# Designing a nanobody against a Streptomyces DUF6907 protein

The target was a DUF6907 domain-containing protein from Streptomyces.

Target sequence: MTEPRPITLPTVDHGEITLTCPAWCTGHTDHHPGTYRADLTHYGLEHRLTFNGSELFRLMLAQTPYADRASRDTCAYVEQSGYTGSLTPASLYDLAAGLDHAADRMREFADRLAVLLDGSSQ

Starting nanobody, numbered sequentially along the chain: QVQLQESGGGLVQAGGSLRLSCAASGNTDGIIYTGWYRQAPGKEREFVAGIRGDVPAYADSVKGRFTISRDNAKNTVYLQMNSLKPEDTAVYYCAAFGLRPEYSYWGQGTQVTVSS

Here is the predicted structure of the unmutated complex.
């Protein structure tokens, strides 16, 4: 986590936009110049939820300060992988345990998000 | 994965018109905007036009001459290029972008040559 800091990013529809990155934002070194202002997004550290070395989910804090069709509040961005496998009974029980652990991690993440929203939105 | 196929490039006299097409295939659900970029020899690749939903954006150098549009039924984005000038000569690339920067997809490019 880093302290909030200003950054200037080009957009295709509103020129250069100066944002203040929240402390949890990991930066914008990957920003591409085709981005619209409404899609400028801060992302936090990725939390990968895996099974046997394969990713099942990614979770990270996100905020899109100029969003035009969604909330501008800090939220959780979630990606689900395209994981597939043919599993033995033992491996299927292992996957079930992995999903239980992923659910616990998601609930912990939700608690963190709730604290951030209480502190940052007011 | 998303694959992009450009078509419609070619040789045209100054003042003429061309229509470029960019057909997308694969899983396009994550794409939030599609655009055109161009690169002339010895120059940096530059933004030409983009479309996000129904909202177009244009580089100053092409405003009033180029029009971007979308046909959702064909999963295709078009660039109508009118009043072409020799300085429009370049390889034109279609690009599609998801919300996260790592989700960007590029076509192979199509040559547009404008003769005087």
């Amino acid at each position: 986590m880093t302290e909030p800091r200003p950054i200037t990013l080009p957009t295709v529809d509103h020129g250069e936009i100066t944002l203040t990155c929240p402390a949890w934002c990991t930066g914008h070194t990957d920003h591409h110049p085709g981005t619209y202002r409404a899609d400028l997004t801060h992302y936090g550290l990725e939390h990968r939820l895996t099974f046997n070395g394969s990713e099942l989910f990614r979770l990270m804090l996100a905020q899109t300060p100029y969003a035009d069709r969604a909330s501008r509040d800090t939220c959780a961005y979630v990606e689900q992988s395209g994981y597939t496998g043919s599993l033995t009974p033992a491996s299927l029980y292992d996957l079930a345990a992995g999903l239980d652990h992923a659910a616990d991690r998601m609930r912990e993440f939700a608690d963190r998000l709730a604290v951030l929203l209480d502190g940052s939105s007011q | 994965q998303v694959q992009l196929q450009e078509s419609g490039g070619g040789l045209v006299q100054a003042g003429g018109s061309l229509r470029l097409s960019c057909a997308a295939s694969g899983n396009t659900d994550g794409i939030i905007y599609t655009g055109w970029y161009r690169q002339a020899p010895g120059k940096e690749r530059e933004f030409v036009a983009g479309i996000r939903g129904d909202v177009p954006a244009y580089a100053d150098s092409v405003k009033g001459r180029f029009t971007i549009s979308r046909d959702n039924a064909k999963n295709t984005v078009y660039l109508q290029m009118n009043s072409l000038k020799p300085e429009d000569t370049a390889v034109y690339y279609c690009a599609a972008f998801g919300l996260r920067p790592e989700y960007s997809y590029w076509g192979q490019g199509t040559q547009v040559t404008v003769s005087s």

All structures and outcomes described here were computed, and none was measured in an experiment.

## CDR1 and CDR3 contacts

The first variant, Y33S+Y103H, ranked better and became the working design. In CDR1, Y33 had packed against target G34, T35 and Y36 and hydrogen-bonded to the backbone of G34 and T35, whereas serine kept only the Y36 packing. In CDR3, histidine merely grazed target Y77 and E79, where tyrosine had hydrogen-bonded to E79. With contacts mostly lost, the predicted gain had no evident explanation.

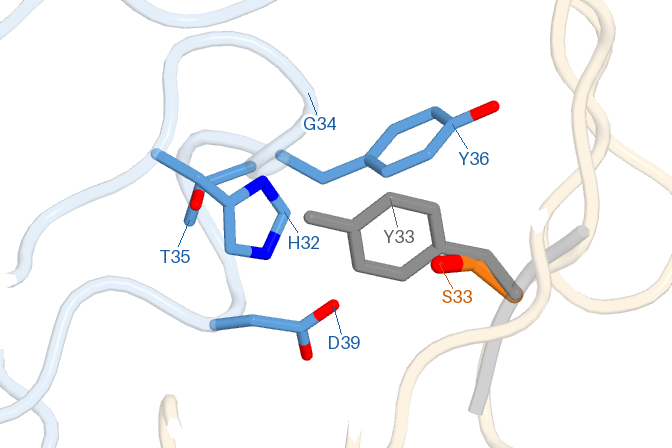
Y33S near target G34, T35 and Y36, with the old side chain gray, the new one orange and target residues blue. Only one of the repeated predictions is pictured each time, with dashes for its possible hydrogen bonds; the description keeps to bonds found in a majority of the models.

The modelled interface improved again with P56L+L99P, and both edits were carried forward. Position 56 in CDR2 had no steady target contact before or after. In CDR3, P99 packed on target Y77 as leucine had, and added a backbone hydrogen bond to target Y43. Proline restricts the backbone and may have held the loop in a suitable shape, although its effect was not isolated.

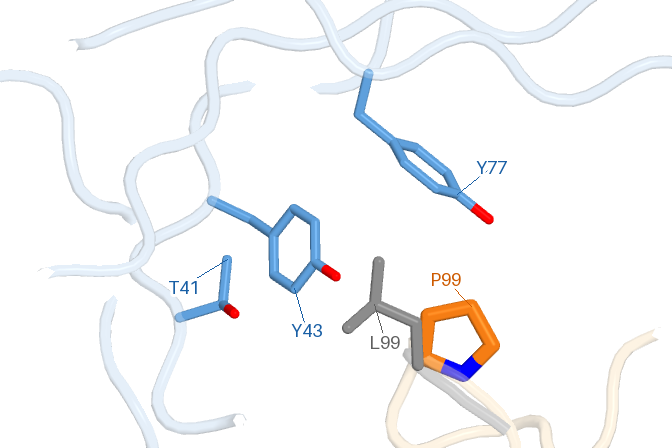
L99P with target T41, Y43 and Y77.

## CDR2 and the acidic residues D39 and D68

R52N+F97V brought a large predicted loss and was discarded. R52 in CDR2 had packed on target Y36 and D39 and formed salt bridges with D39 and D68. The shorter, neutral asparagine still touched Y36 and hydrogen-bonded to D39, but could form no salt bridge. In CDR3, valine kept the contact of F97 with target H32 but not with G34. The missing charge was a likely cause, though either edit could have contributed.

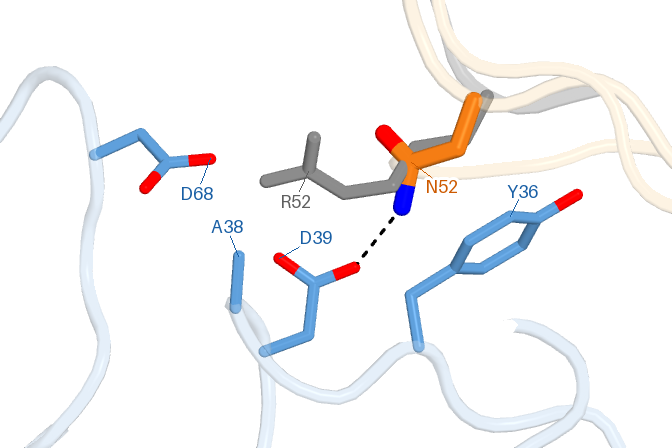
R52N with target Y36, A38, D39 and D68.

R52Q+V55Y also ranked far worse. The variant could not be placed reliably on the target, so its contacts were unknown. Glutamine again removed the charge facing target D39 and D68, while tyrosine added bulk where V55 in CDR2 had rested against target Y36.

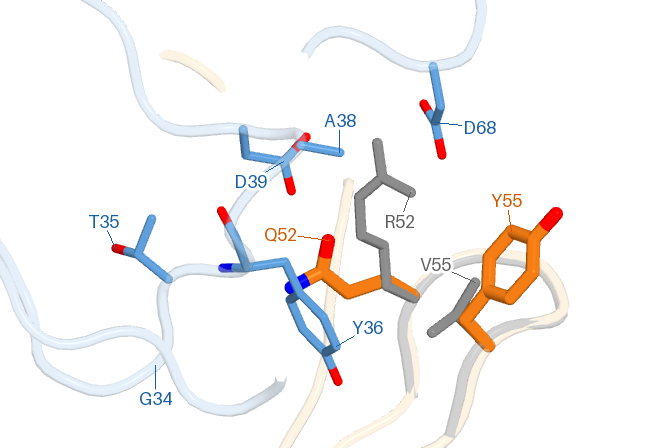
R52Q+V55Y laid onto the earlier design's pose, with target Y36, D39 and D68.

## CDR1 and the CDR3 loop

T34M left the ranking about the same and was not kept. Neither side chain at this CDR1 position made steady contact with the target. Binder A57 lost its packing on target Y36, apparently at little cost.

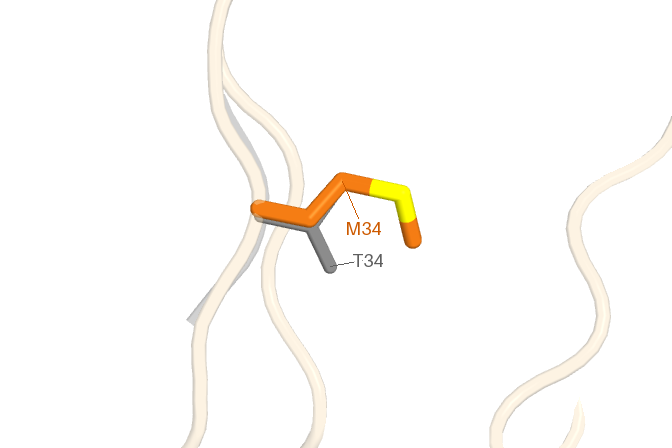
T34M, with no target residue close enough to be drawn.

The CDR3 pair F97S+E102D was predicted to be harmful. Serine lost the packing on target H32 and G34. Aspartate, shorter than glutamate by a methylene group, escaped the like charges of target E46 and E79 but also gave up the salt bridge with target R58. Binder R100 gained a salt bridge with E79, while P99 lost its bond to target Y43. Both shorter side chains may simply have lacked reach.

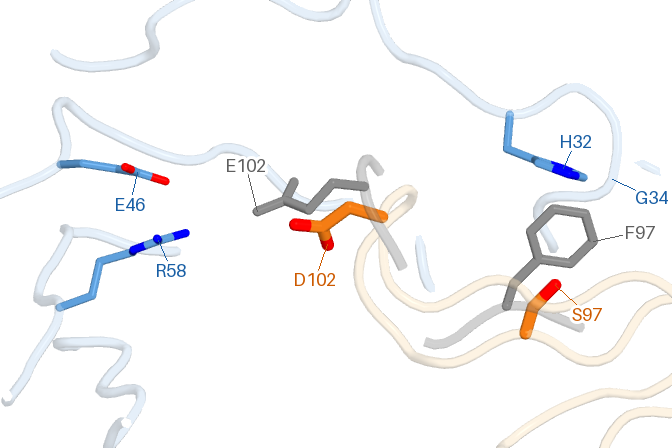
F97S+E102D with target H32, G34, E46 and R58.

T28I was predicted to be harmless but offered no advantage, so the working design stood. Neither residue at this CDR1 site engaged the target, which probably explained why trading a hydroxyl for a hydrophobic group mattered little.

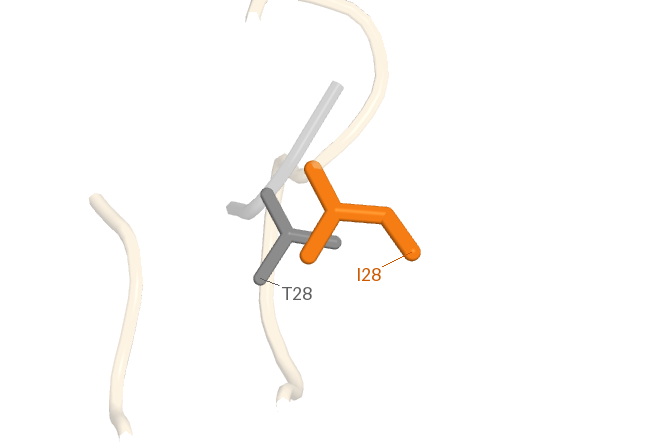
T28I, with no target residue near enough to be shown.

## Contacts with target H32 and Y36

I51T+F97Y ranked about level with the working design and was not adopted. Position 51 in CDR2 hydrogen-bonded to target Y36 through its backbone, which threonine could do as well as isoleucine. Tyrosine at 97 kept an aromatic ring against target H32, although the contact with G34 lapsed.

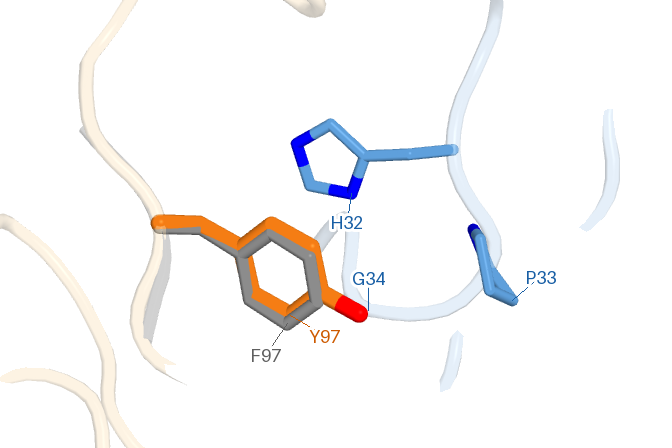
F97Y with target H32, P33 and G34.

I51L+F97Q likewise produced no clear predicted change and was set aside. Leucine preserved the backbone bond to target Y36, and glutamine both packed on and hydrogen-bonded to target H32. Position 97 therefore seemed not to require a ring, at least when another side chain could reach the histidine.

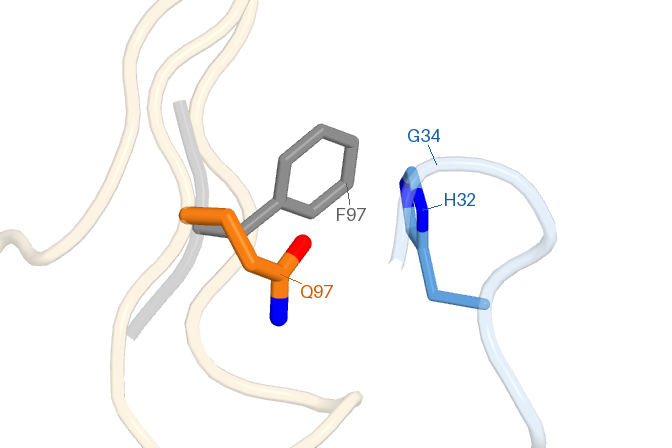
F97Q with target H32 and G34.

With G50D+P99S, the modelled interface deteriorated sharply. In CDR2, aspartate kept the backbone bond of G50 to target Y36 and added packing and side-chain hydrogen bonding there, but neighboring I51 lost its own bond to Y36. Serine at 99 retained the bond to target Y43 but no longer packed on Y77. Crowding at a former glycine, a looser CDR3, or both could have outweighed the new contacts.

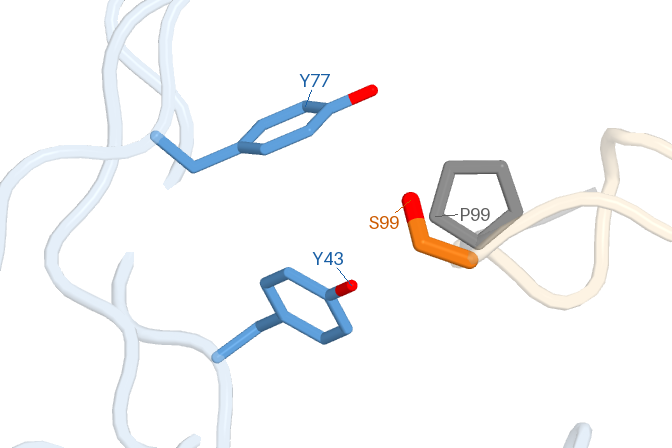
P99S with target Y43 and Y77.

## Around target D39, Y43 and Y77

I32K made little difference to the ranking and was not retained. I32 in CDR1 had packed on target D39, which lysine only brushed. Placing a positive residue near the aspartate was not enough to create a salt bridge.

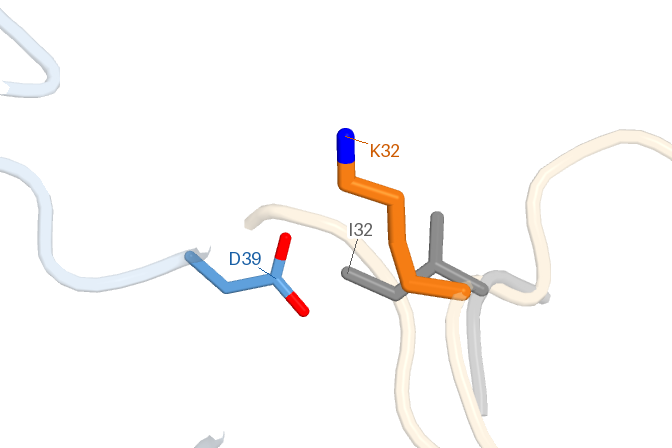
I32K beside target D39.

R100A gave a predicted loss. R100 in CDR3 had packed on target Y43, M60 and Y77 and formed a salt bridge with E46, despite lying near the like charge of target R58. Alanine kept only the Y77 contact, though binder P101 now touched Y43. As a single edit, this pointed directly to the value of arginine, whose long side chain offers both a packing surface and a charged tip.

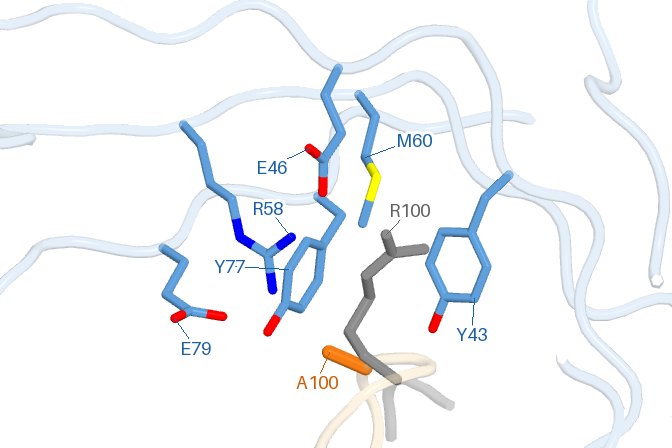
R100A with target Y43, E46, R58, M60 and Y77.

R52A+P101K ranked far worse, and no trustworthy binding arrangement emerged. Alanine removed the charge that had paired with target D39 and D68, and lysine replaced the CDR3 proline that had packed on target D30. Every replacement of R52 had now accompanied a large predicted loss, which implicated the arginine even though each came with another edit.

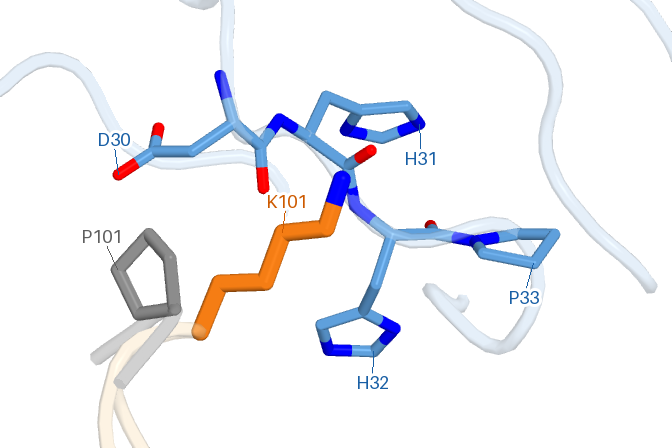
P101K laid onto the earlier design's pose, with target D30, H31, H32 and P33.

F97N+R100Y was predicted to be strongly harmful. Asparagine made no steady contact where phenylalanine had met target H32 and G34. Tyrosine packed on target Y77 but lost Y43, M60 and the salt bridge with E46, suggesting that bulk could not stand in for arginine. Binder I32 also traded target D39 for R69, so the disturbance extended beyond CDR3.

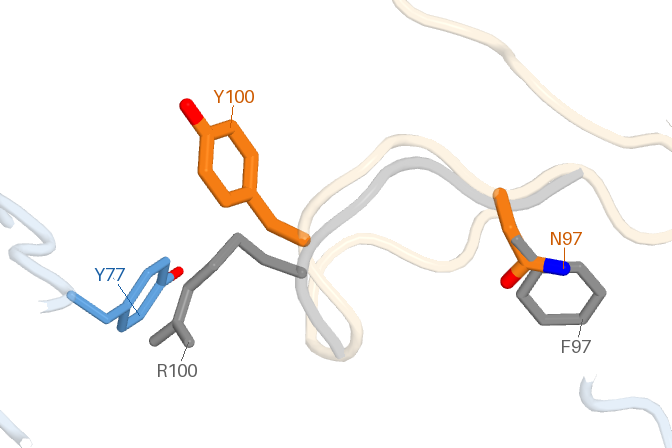
F97N+R100Y near target Y77, with the old binder laid onto the new pose.

## Across the CDR loops

G30I ranked better and joined the working design. Neither glycine nor isoleucine at this CDR1 position had a steady target contact, and framework Y37 lost its hydrogen bond to the backbone of target G34. The contacts thus did not account for the predicted gain. Replacing a flexible glycine might have steadied the loop.

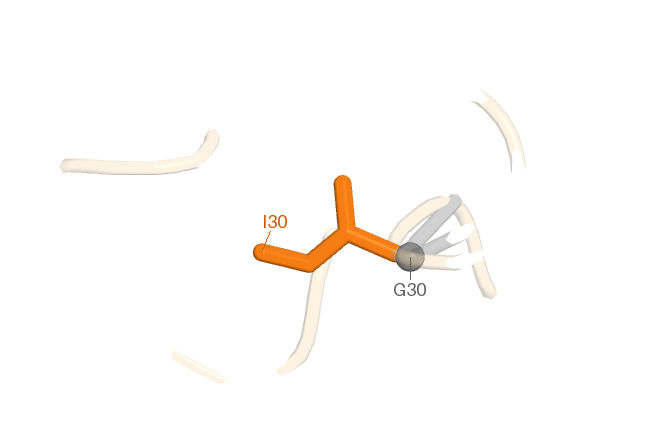
G30I, with no target residue within drawing range.

The modelled interface deteriorated with V55Y+P99K, and the variant was dropped. Tyrosine kept the packing on target Y36 and also reached D13. Lysine kept the contacts with target Y43 and Y77 and added a hydrogen bond to T64. However, binder G50 lost its backbone bond to Y36, and binder A57 left target V12. The tyrosine may have displaced CDR2, or CDR3 may have missed the rigidity of proline.

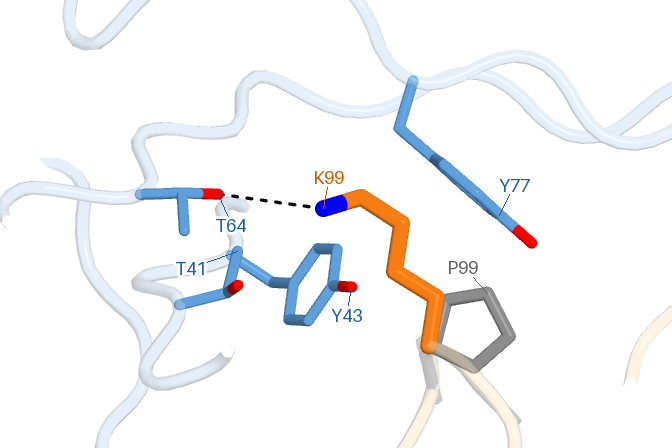
P99K with target T41, Y43, T64 and Y77.

I32A+P101M resulted in a predicted loss. Alanine no longer reached target D39, and methionine packed on target H32 and T35 instead of D30. The nanobody shifted on the target, so that binder P99 and R100 both lost contacts with Y43 and binder S33 left Y36. The new contacts apparently did not compensate, but neither edit could be singled out.

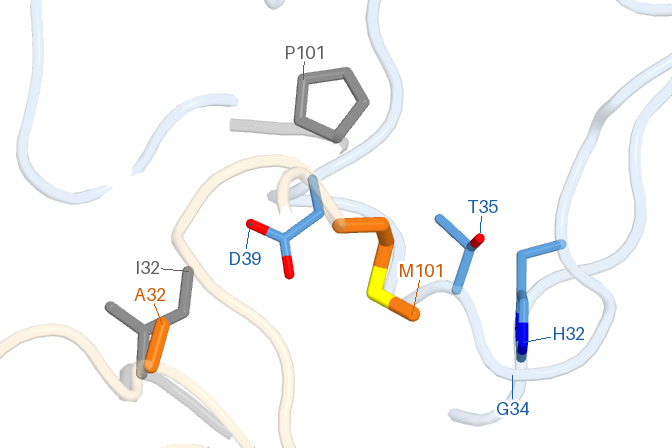
I32A+P101M with target H32, G34, T35 and D39, the old binder laid onto the new pose.

R100K ranked worse, leaving the working design unchanged. Lysine preserved the salt bridge with target E46, the packing on Y43 and Y77, and the proximity to R58, but lost M60. Alanine and tyrosine had lost that contact too. Positive charge alone thus seemed insufficient, and the longer reach and flat guanidinium group of arginine probably suited this surface better.

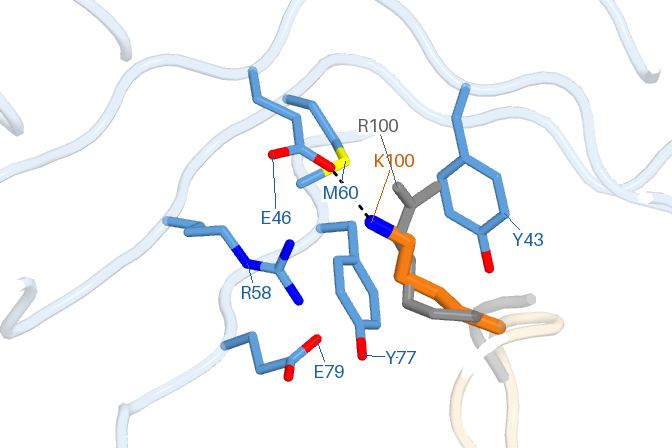
R100K with target Y43, E46, R58, M60 and Y77.

## The complete interface

The best design carried G30I, Y33S, P56L, L99P and Y103H. It ranked far better than the starting nanobody, and its interface was predicted with moderate confidence.

Final sequence: QVQLQESGGGLVQAGGSLRLSCAASGNTDIIISTGWYRQAPGKEREFVAGIRGDVLAYADSVKGRFTISRDNAKNTVYLQMNSLKPEDTAVYYCAAFGPRPEHSYWGQGTQVTVSS

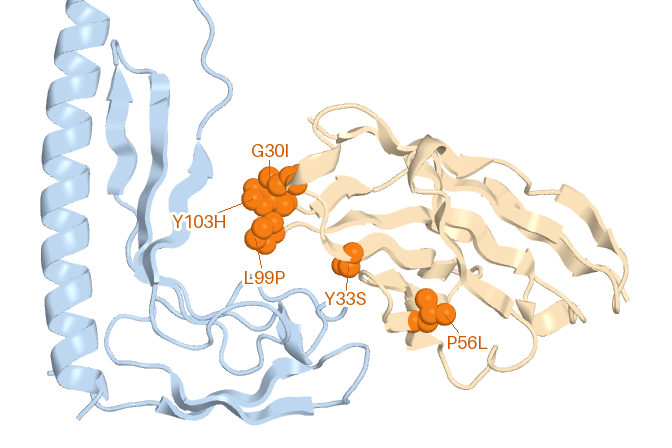
The whole final complex, with the target pale blue, the binder pale orange and side chains that differ from the start as orange spheres.

The predictions favored a binder built around two arginines. R52 paired with target D39 and D68 while packing on Y36. R100 paired with target E46 and lay against Y43, M60 and Y77, a role that even lysine did not fully reproduce.

Around target Y36, the favored arrangement used backbone hydrogen bonds from binder positions 50 and 51, with compact side chains at 33, 55 and 57. Binder F47 and A57 covered target V12. In CDR3, the predictions favored prolines at 99 and 101, a glutamate at 102 that reached target R58, and phenylalanine, tyrosine or glutamine at 97 against target H32. H103 hydrogen-bonded to target E79 in the final model. Away from the interface, isoleucine was preferred to glycine at binder position 30, while 28 and 34 tolerated the edits tried.

The predictions argued most clearly against replacing either arginine. On weaker evidence from paired edits, they also disfavored aspartate at 50, tyrosine at 55, short side chains at 97 and 102, and removal of the CDR3 prolines. Extra contacts brought no predicted benefit in the variants that also disturbed the existing hold on target Y36 or Y43.